# Design review of a minibinder against a bacterial DUF2958 domain-containing protein

The starting design is a 92-residue minibinder that lays a four-stranded sheet across a mostly loop-built surface of its target, a bacterial DUF2958 domain-containing protein.

Target sequence: MRKGETMSDVNGTNTTTTMWQDNHSGMRRHKLMTKELGATIPAIRSTADVEDSDAVLARAKLFCPYNGWRWYITEWDPAIGECFGLIEGFETEWGYFDLTELAETTVFGRVPAIERDLYWKPKTIAEIRRESSKLAA

Starting design: MEERIAEIMRRALERYRPRSEEEAEEIFRRVVEEVFGDEDYDIYTYWDERDGDRLLVFEAVNEEEGFALRFIFLFDEDGNALKAKAVRIPFD

Predicted structure:
């Protein structure tokens, strides 16, 4: 039986996960999305009917420490890694973003540039906007 | 504090242009000692060598303060520093 190895993989029916996998964690020592965290995040479009978008809860924060960009995940498709949420870059806007593209973003072509904030706790978009405004002041 | 730490790292990289892994490690340790002093932190090193260059990454993780410092160095085959970068990585 395959219990003595790393589940090896987790291959054949052993790799029956249908969730997007972070294949670029490497020296990051964590994954941009985990099965446990991903299970808490609603599906794409599931918060589309909320009248006050600022009341929507973001459940994960990704960030680039090299340029200050931040991505707050409110919805995702676990099969393909497509996310929706608030993006704080040159401007702050709602948008879609792809975990594969973020995981493949590097410094010097070598070091994964995007991190998941491991200690960040879920917050509403309103709370996030207030915190960002305080940092800018 | 965040701006002060960034300035310390920037000055260290500008003033010292390491010619070896030992010099790169010395720069990293000096900055970590200045920023963290005698606090508890963990140090991690990552090394990777490909086609004509060497990547060296040092990281000091201070869980109590809630951030890490990361230094990234890229050297050519002759040991000359090609690129260097330092960054503060917050945990929340």
């Amino acid at each position: 039986m395959r219990k003595g190895e790393t589940m090896s993989d987790v291959n054949g029916t052993n790799t029956t996960t249908t969730m997007w996998q972070d294949n670029h964690s490497g020296m990051r020592r964590h994954k941009l999305m985990t099965k446990e965290l991903g299970a808490t995040i609603p599906a794409i479009r599931s918060t589309a009917d909320v009248e006050d978008s600022d009341a929507v809860l973001a459940r994960a924060k990704l960030f680039c420490p090299y340029n200050g960009w931040r991505w707050y995940i409110t919805e995702w498709d676990p099969a393909i890694g497509e996310c929706f949420g608030l993006i704080e870059g040159f401007e702050t806007e709602w948008g879609y973003f792809d975990l594969t593209e973020l995981a493949e973003t590097t410094v010097f072509g070598r070091v994964p540039a995007i991190e998941r904030d491991l200690y960040w706790k879920p917050k509403t978009i309103a709370e996030i906007r207030r915190e960002s405004s305080k940092l800018a002041a | 504090m965040e701006e002060r730490i960034a300035e310390i790292m920037r000055r260290a990289l500008e003033r010292y242009r390491p010619r070896s892994e030992e010099e790169a490690e010395e720069i990293f340790r000096r900055v970590v000692e200045e920023v963290f002093g005698d606090e508890d932190y963990d140090i991690y090193t990552y090394w990777d060598e490909r086609d004509g260059d060497r990547l060296l990454v040092f990281e000091a993780v201070n869980e109590e303060e809630g951030f890490a410092l990361r230094f990234i160095f890229l050297f050519d085959e002759d040991g000359n520093a090609l690129k260097a970068k330092a960054v503060r990585i917050p945990f929340d």

The binder's first two strands meet target Met27, Arg29 and Arg110. The third and fourth cover target Tyr66 and Phe108, and the binder's tail reaches target Asp117 and Tyr119. Every structure here is predicted, and every binding outcome is inferred from those models rather than measured.

1. Y44W/R70L/K83V changes three strands. Binder Tyr44 rests against target Arg29, Arg70 hydrogen-bonds to target Tyr66 and forms a salt bridge with Glu115, and binder Lys83 lies against target Phe108. Predicted affinity falls sharply, and the variant cannot be placed reliably. Losing the arginine's polar bonds is a plausible cause, though the swaps are not separated.

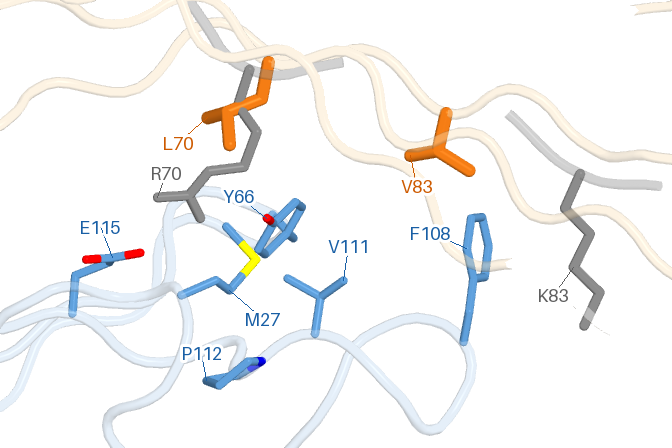
R70L/K83V overlaid on the earlier pose near target Tyr66, Phe108 and Glu115, with old side chains gray, new ones orange and target residues blue. The close-ups each come from a single predicted structure, whose polar contacts are dashed; the discussion ignores those that don't recur across predictions.

2. L55V/K83G/P90N replaces a leucine touching target Arg110 and Val111, the lysine on target Phe108, and a proline on target Phe63. Predicted affinity is about unchanged, and the starting design stays. Val55 keeps only target Arg110, while Gly83 and Asn90 make marginal contact. New contacts elsewhere, including binder Leu74 with target Phe108, may compensate.

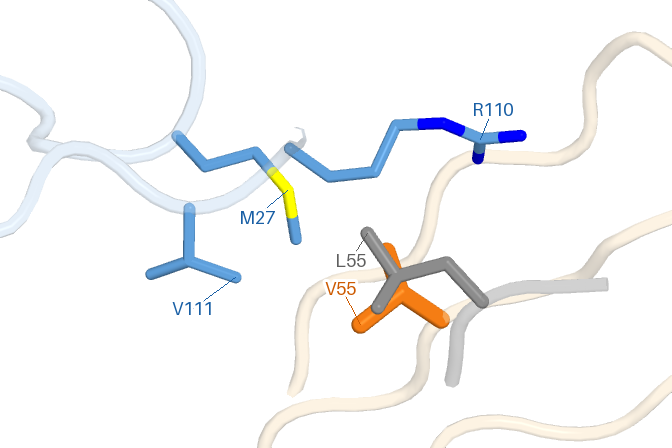
L55V beside target Met27, Arg110 and Val111.

3. Y46F/R50K/A84S/F91Y alters residues that respectively touch target Met27, sit against the like-charged Arg110, graze Phe108 and rest on Tyr119. The calculation favors this variant, which becomes the best design so far. Phe46 and Ser84 behave much as their predecessors do, Lys50 eases away from target Arg110, and Tyr91 adds target Leu118. Less repulsion and broader tail packing could both contribute.

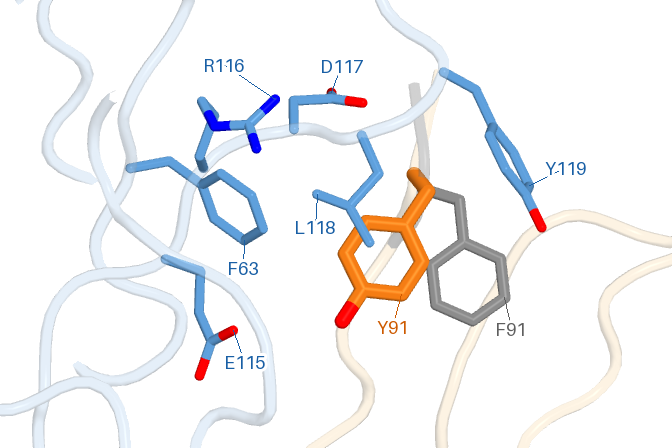
F91Y among target Phe63, Glu115, Leu118 and Tyr119.

4. D53S/R70M/L74F replaces the arginine bonded to target Tyr66 and Glu115, along with binder Asp53 and Leu74, which both skim target Arg110, the latter also Phe108. The variant scores far below the best design so far. It has no dependable docking arrangement, so blaming the lost arginine bonds is only an inference.

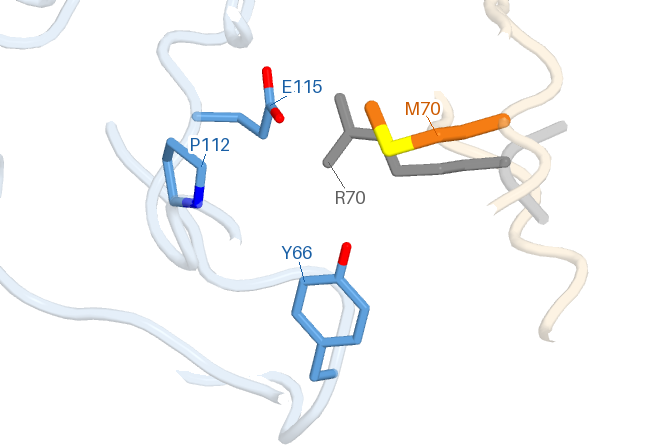
R70M near target Tyr66, Pro112 and Glu115.

5. R70M alone changes that same third-strand partner of target Tyr66 and Glu115. It is predicted to weaken binding. Methionine only brushes target Tyr66 and Val111, and a new hydrogen bond from binder Tyr91 to target Glu115 does not make up the difference. The site appears to prefer a charged hydrogen-bond donor. The steeper fall in variant 4 suggests that its other swaps add a cost.

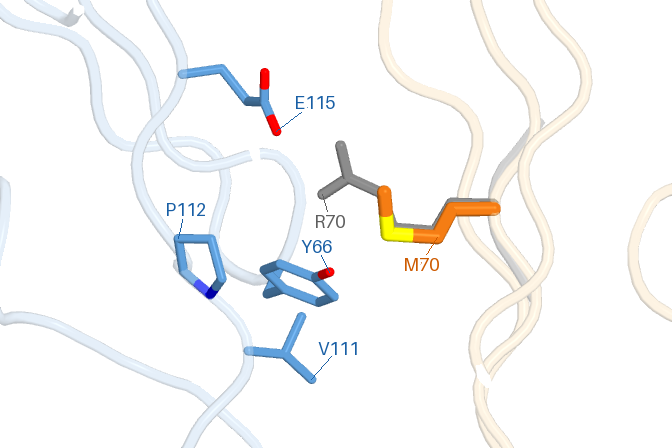
R70M with target Tyr66, Val111 and Glu115.

6. E59W/I72K/L74W/S84A changes a glutamate paired with target Arg29, an isoleucine nestled among target Tyr66, Phe108 and Val111, and two residues at the fringe of Phe108. The calculation strongly disfavors it and yields no trustworthy complex. Removing a salt bridge and putting charge into a hydrophobic patch are likely penalties, and the tryptophans may crowd the interface.

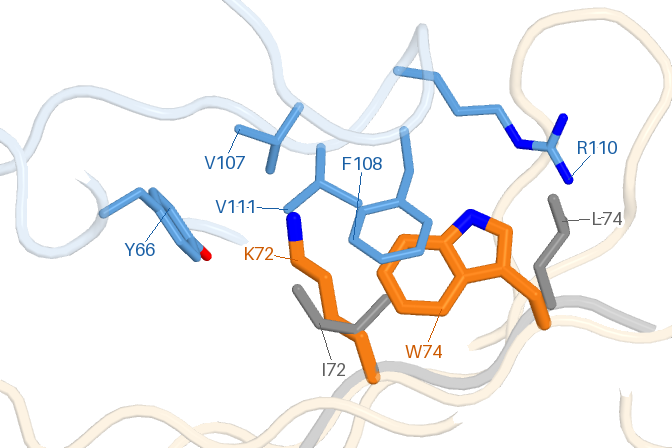
I72K/L74W overlaid on the earlier pose near target Tyr66, Phe108 and Val111.

7. E63L/K85L/V87N/Y91M involves binder Glu63, just reaching target Tyr119; Lys85, on target Tyr66 and Phe108; Val87, on target Tyr66; and Tyr91, on target Leu118 and Tyr119. Predicted affinity is much lower. Leu63 makes no lasting contact, Leu85 and Asn87 preserve the packing, and Asn87 adds a hydrogen bond to the backbone of target Pro65. Met91 loses target Leu118. Reduced tail packing and the cost of burying a polar asparagine may outweigh the new bond.

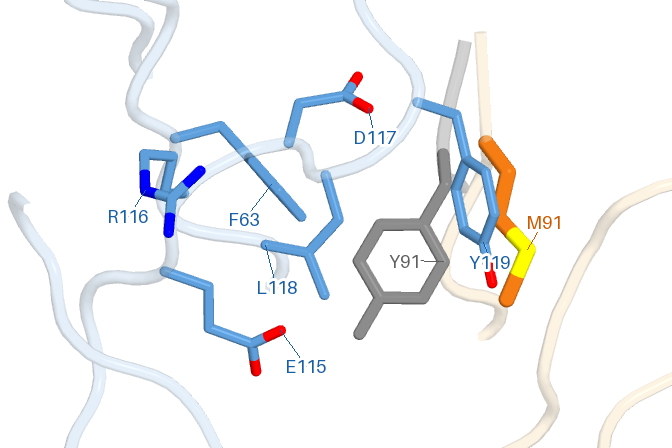
Y91M beside target Glu115, Leu118 and Tyr119.

8. E63K/R70L/K85E/Y91M revisits the two loop positions near target Tyr119, the arginine paired with target Glu115, and the lysine across target Tyr66 and Phe108. Binding is predicted to weaken greatly, with the binder's placement left uncertain. Leucine cannot reproduce the arginine's bonds, which probably explains part of the loss.

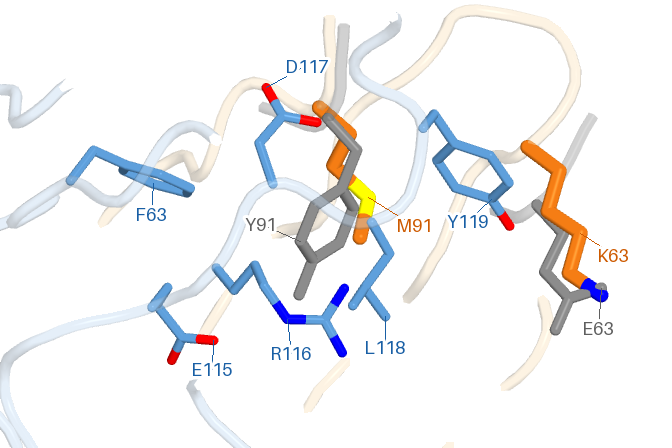
Y91M/E63K near target Glu115, Leu118 and Tyr119.

9. V57M/R70H/Y91R/D92R changes binder Val57, which grazes target Val111, together with the partners of target Glu115 and Leu118. It also replaces binder Asp92, which pairs with target Lys61, touches Trp120 and makes a backbone hydrogen bond to the like-charged Asp117. The variant scores far below the best design so far, without a credible bound arrangement. Histidine may be too short and too weakly charged to replace binder Arg70, though the other swaps could matter too.

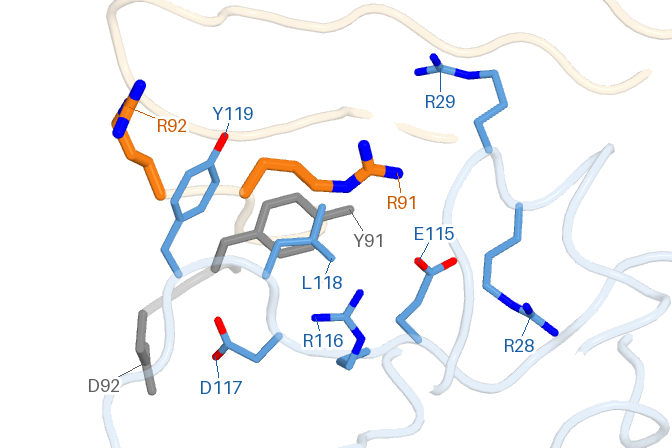
Y91R/D92R near target Arg29, Asp117 and Tyr119.

10. R54K/I72M/Y91R/D92E alters an arginine skimming target Arg110, the isoleucine in the target's Tyr66, Phe108 and Val111 patch, and the tail along target Asp117 to Trp120. Predicted affinity falls. Lys54 and Met72 retain the earlier partners, but Arg91 loses target Leu118, and Glu92 gives up the salt bridge and backbone bond. The contacts point toward the tail as the likelier cause.

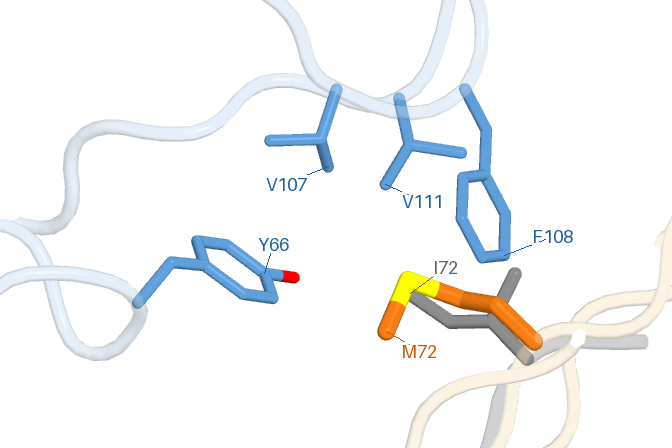
I72M among target Tyr66, Val107, Phe108 and Val111.

11. E63W/I72M/Y91H/D92H changes the same patch-filling isoleucine and tail pair, plus the glutamate at the edge of target Tyr119. The calculation disfavors it. Trp63 gains packing against target Tyr119 and Met72 keeps its neighbors, but His91 loses target Leu118 and His92 hardly engages. A loosened tail again seems plausible, although a cost from methionine cannot be excluded.

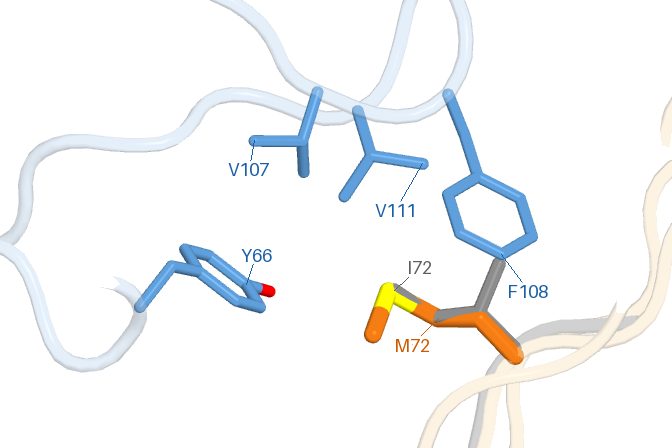
I72M facing target Tyr66, Phe108 and Val111.

12. D92S replaces only the terminal aspartate, which contacts target Lys61, Asp117 and Trp120. Predicted affinity rises, and the swap is carried forward. Serine gives up the salt bridge but keeps the backbone bond to target Asp117. Binder Tyr91 gains a hydrogen bond to target Glu115 and a backbone-to-backbone bond with Tyr119. Removing repulsion between the two aspartates probably lets the tail settle.

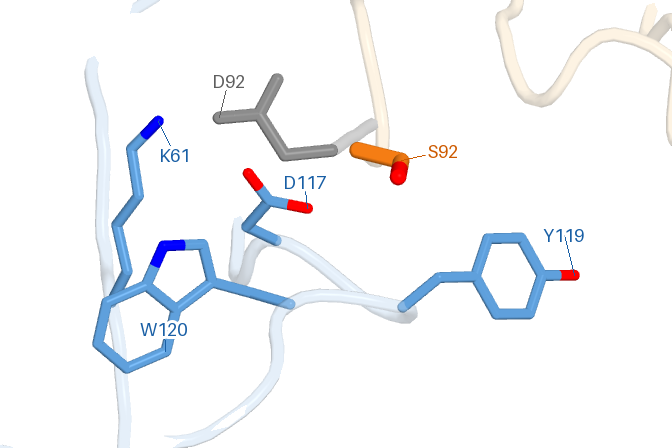
D92S with target Lys61, Asp117, Tyr119 and Trp120.

13. K50L exchanges a first-strand lysine that now lies against target Arg110. The variant scores about level with the best design so far and is not kept. Leucine makes the same contact, while binder Leu74 slips off target Phe108. Positive charge seems unnecessary at binder position 50.

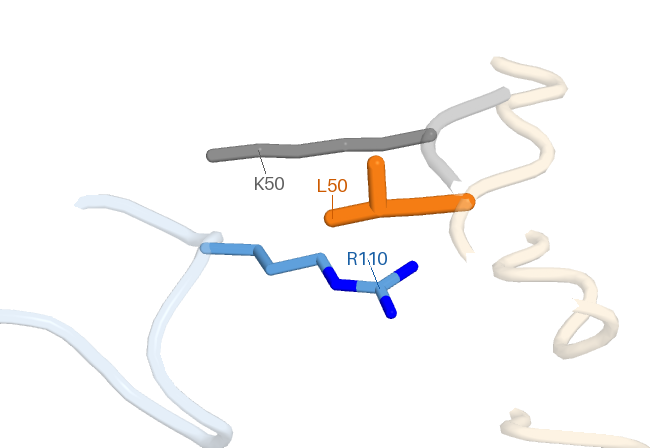
K50L beside target Arg110.

14. Y44H/K50G/Y91L/S92N replaces residues resting on target Arg29 and Arg110, and the tail pair bonded to target Glu115, Tyr119 and Asp117. Predicted affinity is lower. His44 keeps its contact, Gly50 nearly loses its own, and Leu91 and Asn92 reach only target Tyr119, the latter faintly. Loss of the tail's hydrogen bonds is a likely contributor.

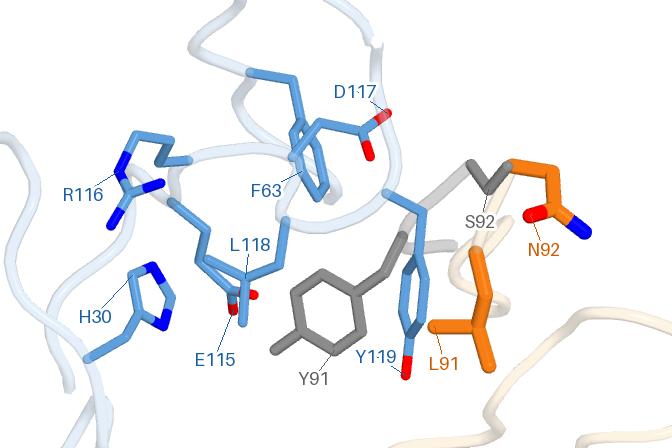
Y91L/S92N near target Glu115, Asp117 and Tyr119.

15. Y91H isolates the tyrosine that touches target His30, Leu118 and Tyr119 and hydrogen-bonds to Glu115 and the Tyr119 backbone. Predicted affinity falls steeply. Histidine retains only the packing against target Tyr119, and binder Ile89 and Pro90 lose target Glu115 and Phe63, respectively. New contacts from binder Glu63 and Ser92 to target Tyr119 do not compensate. Tyrosine's long ring and hydroxyl appear to anchor this whole segment.

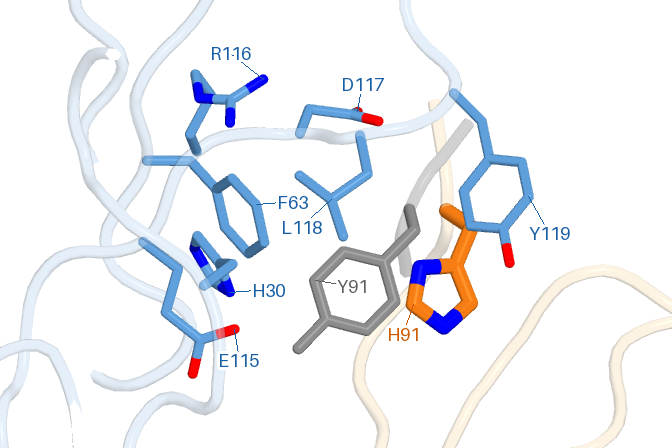
Y91H among target His30, Glu115, Leu118 and Tyr119.

16. L55V/K83G/K85I shortens the leucine on target Arg110 and Val111 and replaces both lysines on target Phe108, the second of which also touches Tyr66. The variant scores below the best design so far. Val55 loses target Val111, Gly83 scarcely reaches target Phe108, and Ile85 holds only target Tyr66. Since the first two swaps are tolerated in variant 2, further uncovering this hydrophobic patch may be the problem.

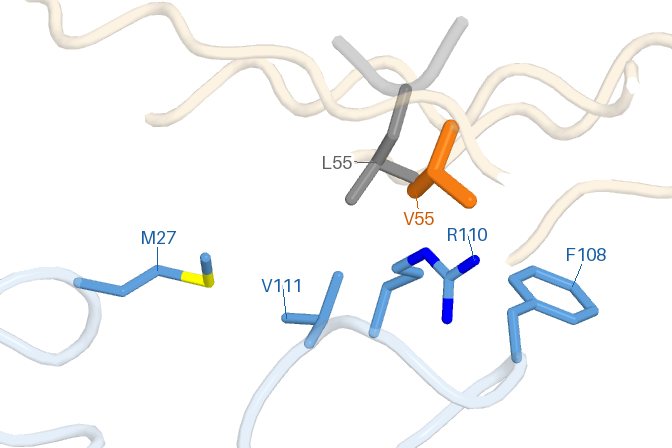
L55V near target Phe108, Arg110 and Val111.

17. L55V/K85I/P90E changes the leucine on target Arg110 and Val111, the lysine on target Tyr66 and Phe108, and the proline on target Phe63. The combination is predicted to weaken binding. Ile85 now touches target Tyr66, Val107 and Phe108, but Val55 again loses target Val111 and Glu90 has no stable partner. Binder Tyr91 loses target Glu115 and Leu118, which may outweigh the contacts gained by binder Ser92.

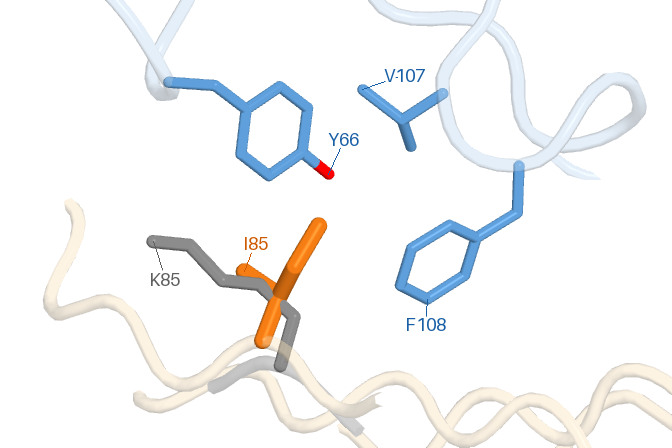
K85I beside target Tyr66, Val107 and Phe108.

18. D40P/F71M/P90E changes a loop aspartate and a third-strand phenylalanine, neither in lasting contact with the target, plus the proline on target Phe63. The calculation favors the variant, and all three swaps are kept. Pro40 and Met71 remain off the interface, Glu90 only grazes target Phe63 and Asp117, and binder Tyr91 loses its backbone bond to target Tyr119. These contacts do not explain the gain.

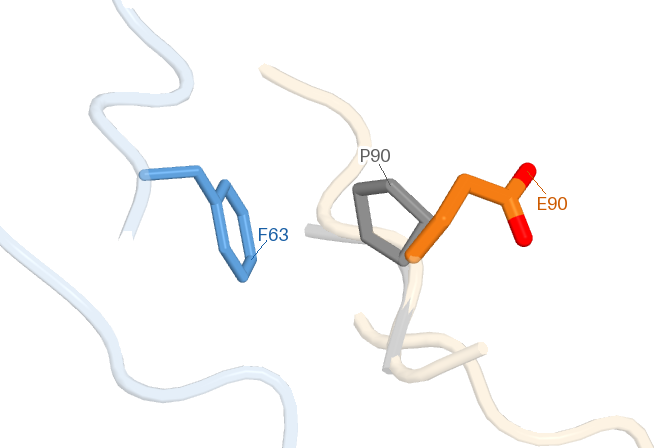
P90E beside target Phe63.

Variant 18 is the best design overall. It carries D40P/Y46F/R50K/F71M/A84S/P90E/F91Y/D92S, has a confidently modelled interface, and scores far above the starting design.

Final design: MEERIAEIMRRALERYRPRSEEEAEEIFRRVVEEVFGDEPYDIYTFWDEKDGDRLLVFEAVNEEEGFALRMIFLFDEDGNALKSKAVRIEYS

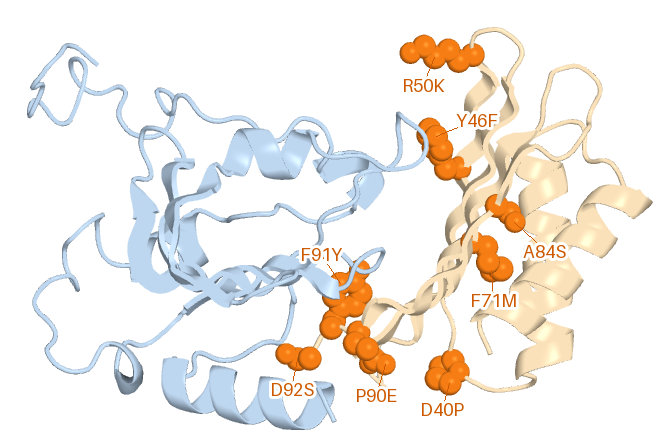
The final complex, with the target pale blue, the binder pale orange and side chains that differ from the start as orange spheres.

The predictions favor a binder that meets target Glu115 with both Arg70 and Tyr91. These positions have the clearest support from single swaps: position 70 suits a long, positively charged donor that also reaches target Tyr66, and position 91 suits a hydroxyl-bearing ring that also covers target Leu118 and Tyr119. Every variant replacing either residue is disfavored. At binder position 92, small, neutral serine is preferred over aspartate beside target Asp117, even at the price of a salt bridge.

Evidence for the rest of the sheet comes mostly from combined swaps and is less certain. The favored designs cover target Tyr66, Phe108 and Val111 with binder Leu55, Ile72 and Val87 and the long side chains of Lys83 and Lys85. They also keep binder Asp48 and Glu59 opposite target Arg110 and Arg29, while binder position 50 accepts lysine or leucine. The calculations argue against putting charge at binder position 72, adding aromatic bulk at 74, or trimming several side chains around the target's hydrophobic patch, and above all against disturbing binder Arg70 and Tyr91.